Side-chain substitutions in a minibinder against an ATP-cone protein

The target is an ATP-cone domain-containing protein from Candidatus Woesebacteria, and the sequence used may represent just one domain of it.

Target sequence: MGILRVKKKDGSEEDFDKGKITAGVIKSGASEEEAEKVVQEVEIWANTVEGGVVSTDEIAAKVVESLLGVNLKASTSFEEYRKTKTSESN

The binder is an 88-residue miniprotein with the starting sequence: SEREQAEAIELMEVKSHKTVHENGHTIHLFKTVLRGVKYRISYDIFKGRGILRAYDDKTGRQIIDKEGKSISALAALAEAAYILLKAQ

This is the structural model for those sequences.
């Protein structure tokens, strides 16, 4: 059982939430099956990170990378959403 | 430009993506189709540098062989799409 934390851009932390990743991937145009593959890959990667804390930027980058072979249009859409959210949140 | 690269990658389909980790390298391997033409694309990241290569899958002719500071695999693929589209 991993105790994985996510560090957000404002410096706050929250528990790793697979559902947020799933929702974001589906919003980007991927199917539920494709989202499940991406979440599984991201979770495996996140659990290899020393210290148990990953940033939202690292997670987003990993999602984009994982989507390249799963659904390229979703990968580009996710990256564009990420850039838009950065502009709005910062 | 970034806009032209974004437009080019929208015309591309990725048929497969494999990542190989070996001897400190992270190598992204793509089989793609762009406007009906098949290309094999590799992006080899090592110690902050990246080498982008692309080949016509049918003929094996190398079309791209470009080195620079490493960028994301998505950005590298978008750049490849742009160069390949202009080469058609």
């Amino acid at each position: 059982m991993g105790i994985l934390r996510v560090k957000k851009k404002d410096g706050s932390e929250e528990d790793f939430d697979k559902g947020k990743i799933t929702a974001g991937v589906i919003k980007s145009g991927a199917s539920e099956e494709e989202a499940e593959k991406v979440v599984q890959e991201v979770e495996i990667w996140a659990n290899t990170v020393e210290g148990g804390v990953v940033s939202t930027d690292e997670i987003a980058a990993k999602v984009v990378e994982s989507l390249l072979g799963v659904n390229l249009k979703a990968s580009t859409s996710f990256e564009e959403y990420r850039k838009t959210k950065t502009s709005e949140s910062n | 430009s970034e806009r032209e690269q974004a437009e080019a990658i929208e015309l591309m389909e990725v048929k497969s993506h494999k990542t190989v980790h070996e001897n400190g390298h992270t190598i992204h391997l793509f089989k793609t189709v762009l406007r009906g033409v098949k290309y094999r694309i590799s992006y080899d990241i090592f110690k902050g540098r990246g080498i982008l290569r692309a080949y016509d899958d049918k003929t094996g002719r190398q079309i791209i062989d470009k080195e620079g500071k490493s960028i994301s695999a998505l950005a590298a693929l978008a750049e490849a799409a742009y160069i390949l589209l202009k080469a058609q």

The site is a helical surface of the target, where nonpolar Val64, Leu68 and Leu72 lie alongside Gly69, Ser75, Thr76 and the acidic Glu65, Glu79 and Glu80. The binder faces it with two helices and two strands. All structures here are computed, and every binding outcome is a prediction from a modeled interface, not a measurement. Each variant carries mutations in the binder and is compared with the baseline, the best design up to that point.

1. With threonine in place of Val14 and methionine in place of Leu77, the binder is predicted to be far looser than the starting design. Val14, on the first strand, packs against the target's Leu72, while Leu77, on the second helix, grazes its Leu68 and Leu72. The variant has no reliable pose. A hydroxyl beside leucine or a longer, more flexible chain could each be responsible.

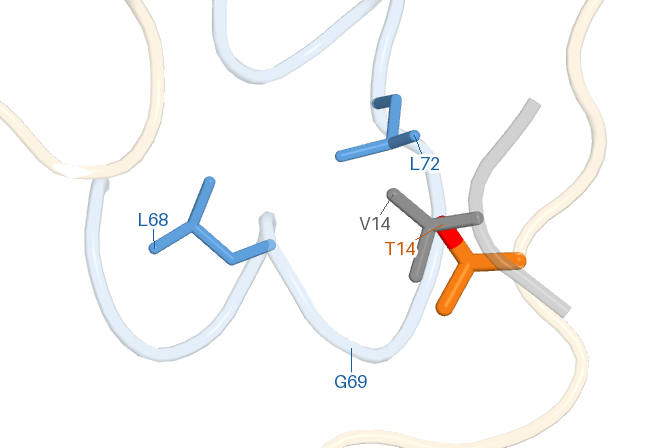
Threonine in place of Val14 near the target's Leu68, Gly69 and Leu72, with the old side chain gray, the new one orange and target residues blue. Here and below, any dashes link polar atoms that lie close in one sampled model; only those that persist from model to model count as bonds in the text.

2. With leucine in place of Lys15, predicted affinity rises. Neither side chain at this first-strand position keeps a steady contact with the target, so the contacts do not explain the gain. Leu15 joins the baseline.

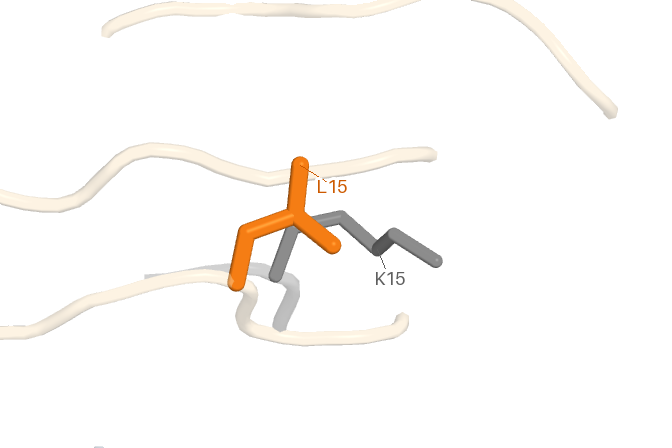
Leucine in place of Lys15, with no target residue near enough to draw.

3. The variant with leucine in place of Glu10 is modeled as a severely compromised binder. Glu10, on the first helix, only brushes the target's Lys73, yet without it no convincing pose emerges. Attraction between their opposite charges may matter more than the slight contact suggests. Glu10 stays.

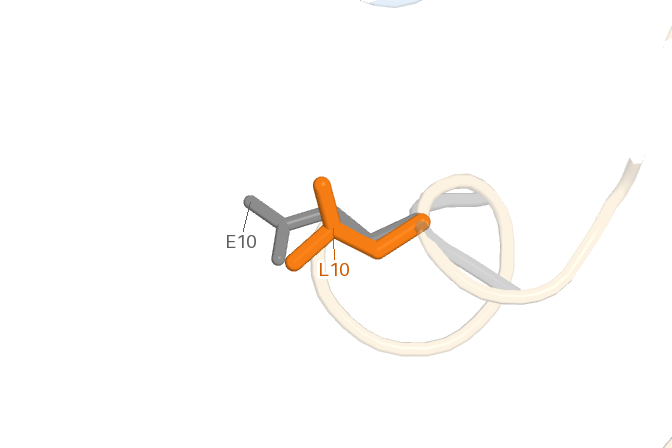
Leucine in place of Glu10, overlaid on the earlier design's pose, with no target residue near enough to draw.

4. Asparagine in place of Leu74 brings a large predicted impairment. From the second helix, Leu74 packs against the target's Val64, Leu68, Thr76 and Glu79, whereas the variant cannot be placed with confidence. A shorter, polar amide is probably a poor substitute for leucine against this largely nonpolar patch.

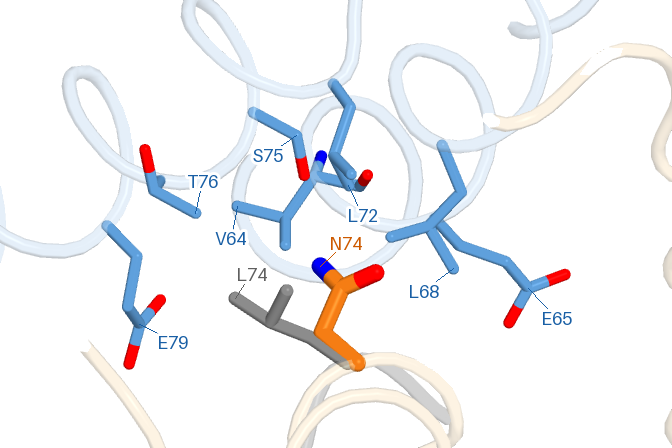
Asparagine in place of Leu74, overlaid on the earlier pose, near the target's Val64, Leu68, Thr76 and Glu79.

5. With valine in place of Ala73, the binder is expected to be much looser than the baseline. Alanine at this second-helix position just reaches the target's Leu68, and valine packs against it. The added contact brings no benefit, perhaps because a branched side chain crowds the spot or suits the helix less well.

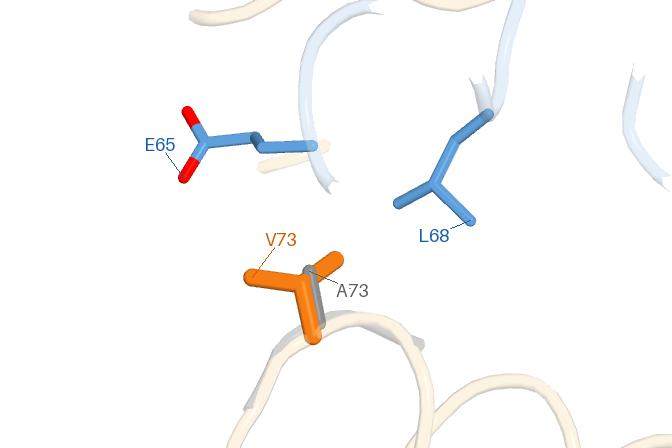
Valine in place of Ala73, beside the target's Glu65 and Leu68.

6. With asparagine in place of Glu10 and glutamate in place of Leu77, computed affinity falls steeply. The original residues lightly touch the target, Glu10 at Lys73 and Leu77 at Leu68 and Leu72, and the variant's pose is uncertain. It removes a charge near a lysine and introduces one beside leucines, and these effects cannot be separated.

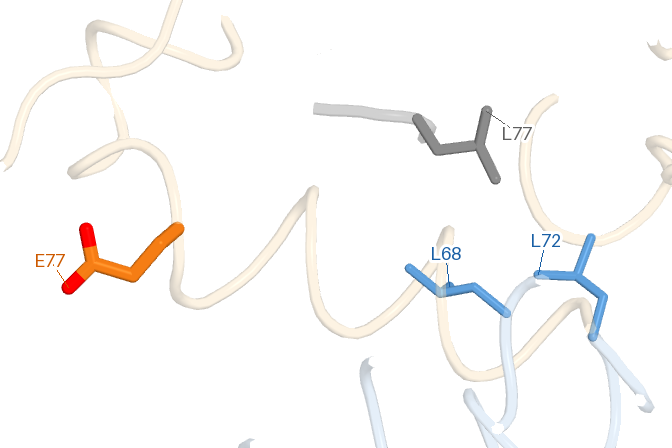
Glutamate in place of Leu77, overlaid on the earlier pose, near the target's Leu68 and Leu72.

7. The variant with serine in place of Ala73 is predicted to be a far poorer binder. Alanine's faint contact with the target's Leu68 gives way to an unresolved pose. Serine adds little volume, so bulk alone is unlikely to explain this position's sensitivity; polarity or weaker helix formation may contribute.

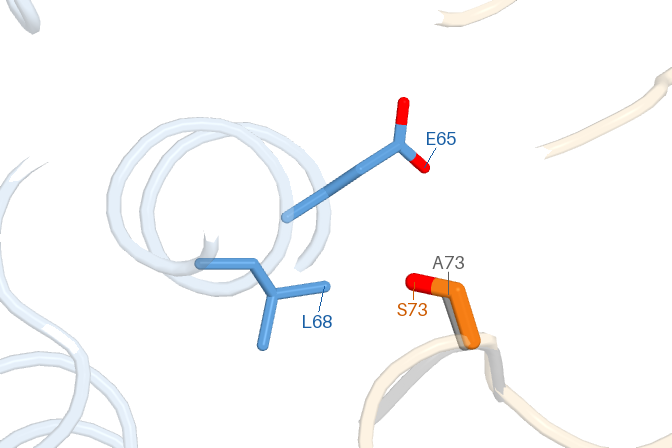
Serine in place of Ala73, overlaid on the earlier pose, near the target's Glu65 and Leu68.

8. Lysines in place of Ala6 and Ala78 make for a predicted improvement. Neither alanine has a steady target contact. Lys78, on the second helix, now forms a salt bridge with the target's Glu79, and Lys6, on the first, just reaches its Glu80. Long, positive side chains plausibly complement this acidic end of the site, although neither mutation can be credited alone. Both enter the baseline.

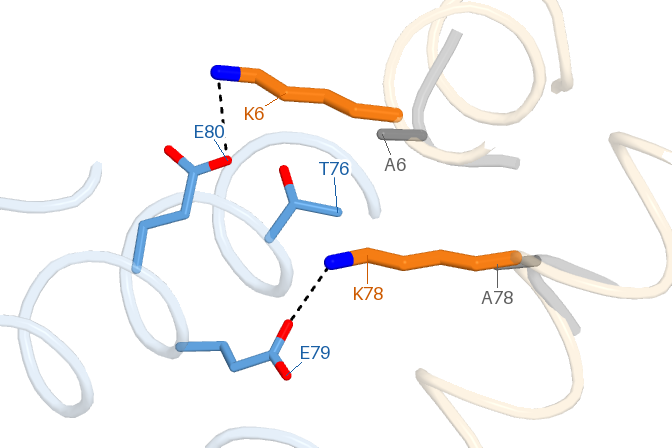
Lysines in place of Ala6 and Ala78, with the target's Thr76, Glu79 and Glu80.

9. With serine in place of Val14 and proline in place of Phe30, binding is predicted to be far looser. Val14 rests on the target's Leu72 and Phe30, on the second strand, on its Leu68; the variant yields no dependable pose. Serine gives up nonpolar surface, while proline removes a backbone hydrogen-bond donor and may distort the sheet. Either could account for the loss.

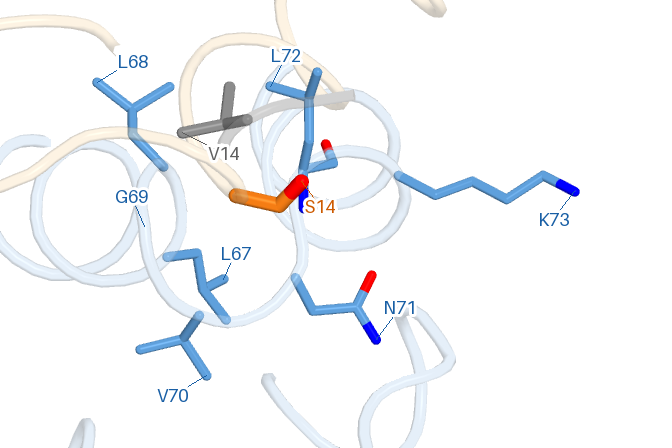
Serine in place of Val14, overlaid on the earlier pose, near target residues including Leu68, Gly69 and Leu72.

10. With threonine in place of Ala73, predicted affinity declines. Threonine packs on the target's Leu68, which alanine only skims, and elsewhere the binder's Lys6 settles against the target's Glu80. As with valine, extra contact does not compensate, suggesting that alanine's small size and preference for helices serve better. Ala73 stays.

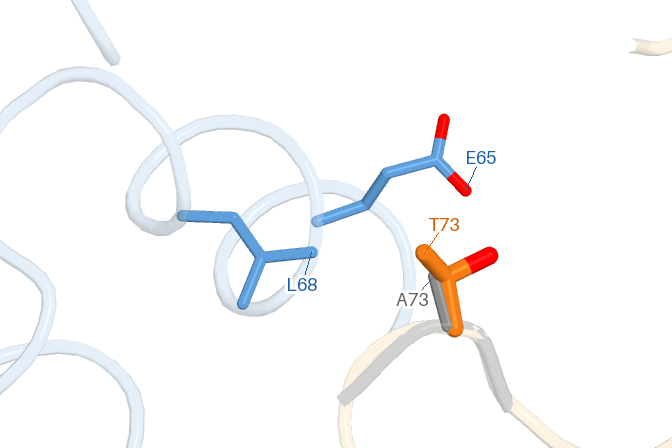
Threonine in place of Ala73, beside the target's Glu65 and Leu68.

11. The variant with valine in place of Leu77 is modeled as a much weaker binder. Leucine lightly touches the target's Leu68 and Leu72, while valine packs on Leu72 alone. The binder's Glu10 also gains packing and a salt bridge with the target's Lys73, and its Leu74 reaches the target's Ser75. These gains leave the loss unexplained, though valine's branching next to the backbone may strain the helix.

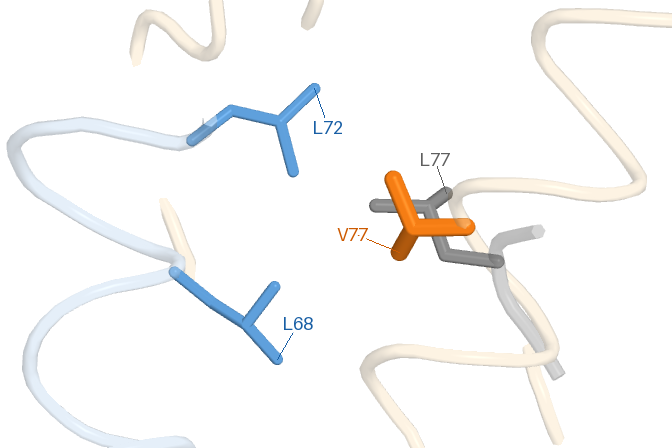
Valine in place of Leu77, beside the target's Leu68 and Leu72.

12. Lysine in place of Glu4 makes no appreciable predicted difference. This first-helix position has no steady target contact with either side chain. Added positive charge appears to offer little where it has no partner, and the baseline keeps Glu4.

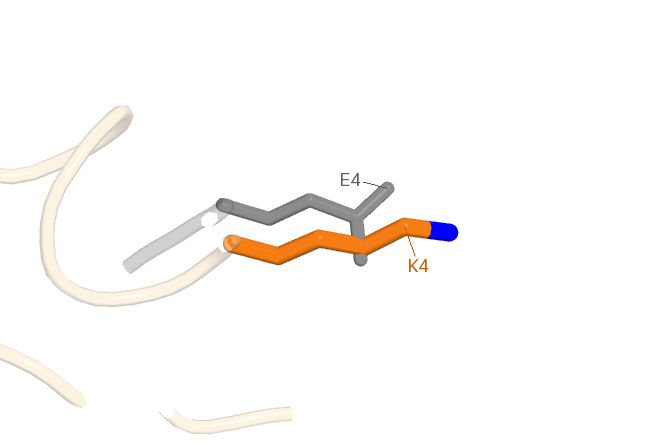
Lysine in place of Glu4, with no target residue near enough to draw.

13. With phenylalanine in place of Val14, the binder is expected to be far looser than the baseline. Valine packs on the target's Leu72, but the aromatic variant finds no credible pose. Nonpolar character is evidently not enough here, and the ring may be too large for the space.

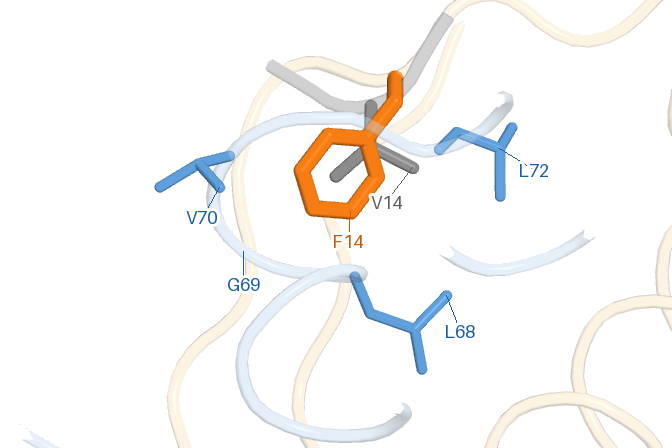
Phenylalanine in place of Val14, near the target's Leu68, Gly69, Val70 and Leu72.

14. With lysine in place of Ala73, computed affinity drops sharply. The light touch on the target's Leu68 is replaced by an uncertain pose, despite the target's acidic Glu65 nearby. Lysine favors helices, so its length and charge are the likelier difficulties.

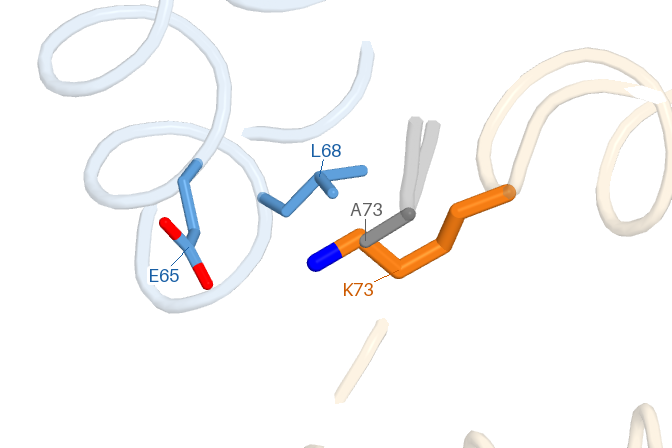
Lysine in place of Ala73, near the target's Glu65 and Leu68.

15. The variant with leucine in place of Phe30 is predicted to be an improved binder. Phenylalanine packs against the target's Leu68, whereas leucine only grazes it. Reduced contact does not itself explain a gain, but a smaller, still nonpolar side chain may let its neighbors sit more comfortably. Leu30 is carried forward.

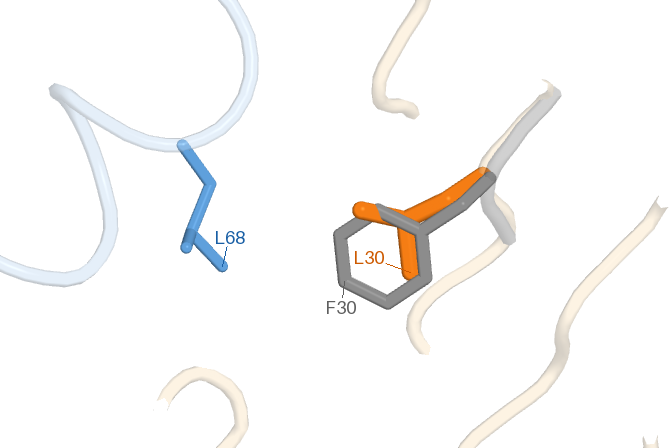
Leucine in place of Phe30, beside the target's Leu68.

16. Phenylalanines in place of His28 and Lys78 bring a large predicted impairment. His28, on the second strand, packs against the target's Glu65, and Lys78 pairs with its Glu79. The variant has no trustworthy pose. Both mutations set a nonpolar ring where a polar side chain meets a carboxylate, and their separate costs are unknown.

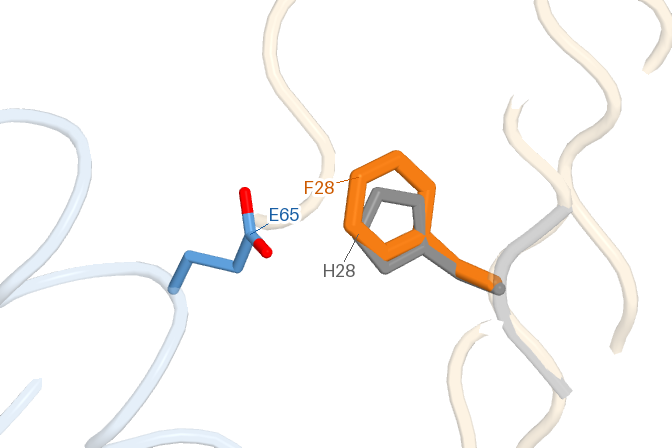
Phenylalanine in place of His28, overlaid on the earlier pose, near the target's Glu65.

17. With tyrosine in place of Leu74, binding is predicted to be much looser. Tyrosine retains the packing on the target's Val64, Leu68, Thr76 and Glu79 and adds a hydrogen bond to Thr76, but the binder's Ile9 loses its contact with that threonine. The larger ring may displace the first helix. Together with the asparagine variant, this suggests that both size and nonpolar character matter here.

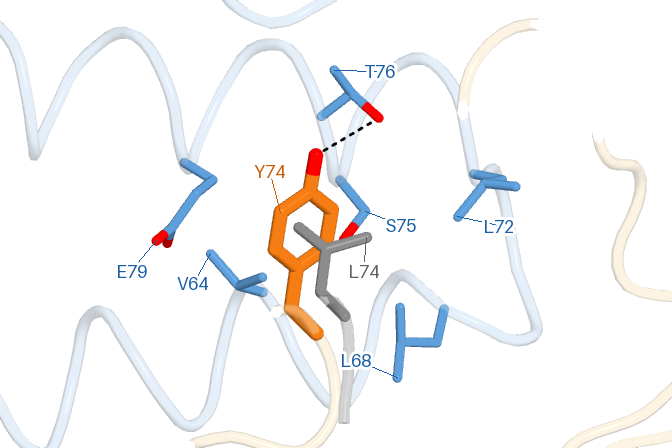
Tyrosine in place of Leu74, among target residues including Val64, Leu68, Thr76 and Glu79.

18. With valine in place of Ile9 and phenylalanine in place of Ala73, predicted affinity falls a long way. Ile9, on the first helix, packs on the target's Leu72 and Thr76, and Ala73 skims its Leu68; the variant cannot be reliably positioned. Given the other substitutions of Ala73, phenylalanine could be sufficient cause, so the cost of shortening Ile9 remains open.

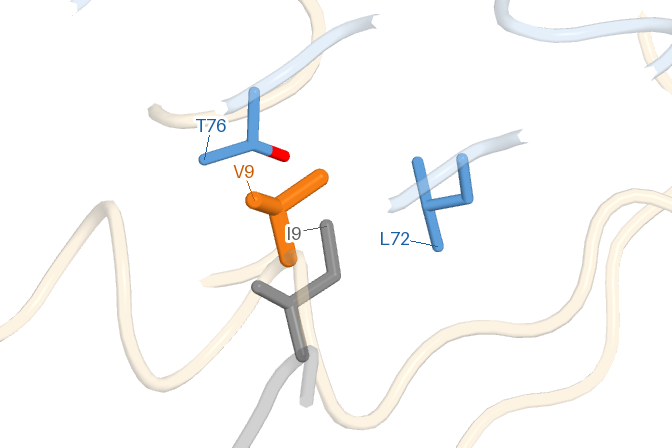
Valine in place of Ile9, near the target's Leu72 and Thr76.

19. The variant with arginine in place of His17 and valine in place of Ala73 is modeled as a weaker binder. His17, on the first strand, packs on the target's Glu65 and Leu68. Arginine keeps this packing, forms salt bridges with the target's Glu41 and Glu65, and hydrogen-bonds to the Glu65 backbone. Val73 packs on Glu65 and Leu68, more than alanine's light touch, and the binder's Thr19 gains a hydrogen bond to Glu65. The loss is milder than with Val73 alone, so arginine may help, but the baselines differ and it is never tested singly. Neither mutation is kept.

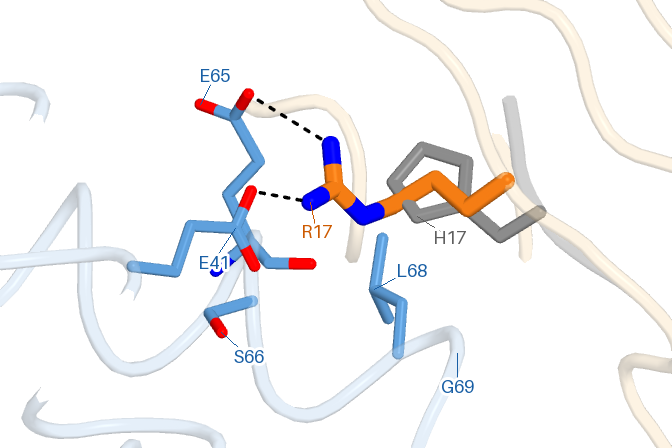
Arginine in place of His17, near target residues including Glu41, Glu65 and Leu68.

The best design overall is variant 15, with lysines in place of Ala6 and Ala78 and leucines in place of Lys15 and Phe30. It is predicted to bind far better than the starting design, and its interface is modeled with confidence.

Final sequence: SEREQKEAIELMEVLSHKTVHENGHTIHLLKTVLRGVKYRISYDIFKGRGILRAYDDKTGRQIIDKEGKSISALAALKEAAYILLKAQ

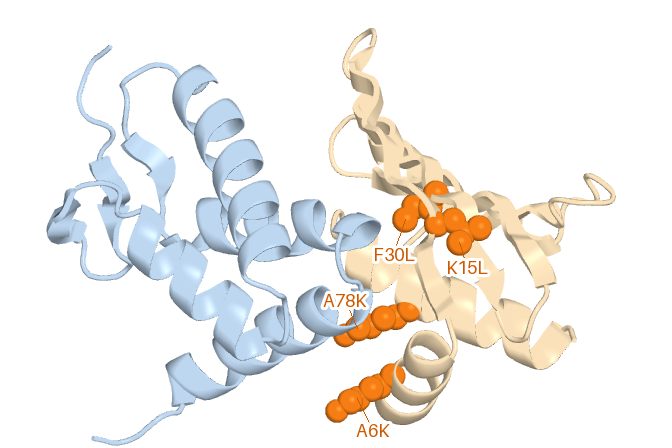
The final complex, with the target pale blue, the binder pale orange and side chains that differ from the start as orange spheres.

For this target, the predictions favor closely fitted aliphatic side chains at the center of the site. The binder's Ile9, Met12, Val14 and Leu77 cover the target's Leu72, with Ile9 also reaching Thr76 and Val14 reaching Leu68. The binder's Leu74 spans the target's Val64, Leu68, Thr76 and Glu79. Alanine is preferred at binder position 73 over every alternative tried, and leucine over phenylalanine at position 30.

At the acidic edges, the predictions favor polar or positive partners. The binder's His17 and His28 lie against the target's Glu65, while its Lys6 and Lys78, beneficial as a pair, form salt bridges with the target's Glu80 and Glu79, respectively. The binder's Glu10 appears worth keeping, as does Leu15, although no contact accounts for the latter.

The models argue against aromatic rings at binder positions 14 and 74, polar substitutes for Leu74, valine in place of Leu77 and any enlargement of Ala73. Extra contacts alone are a poor guide, since several variants gain packing, hydrogen bonds or salt bridges and still lose predicted affinity.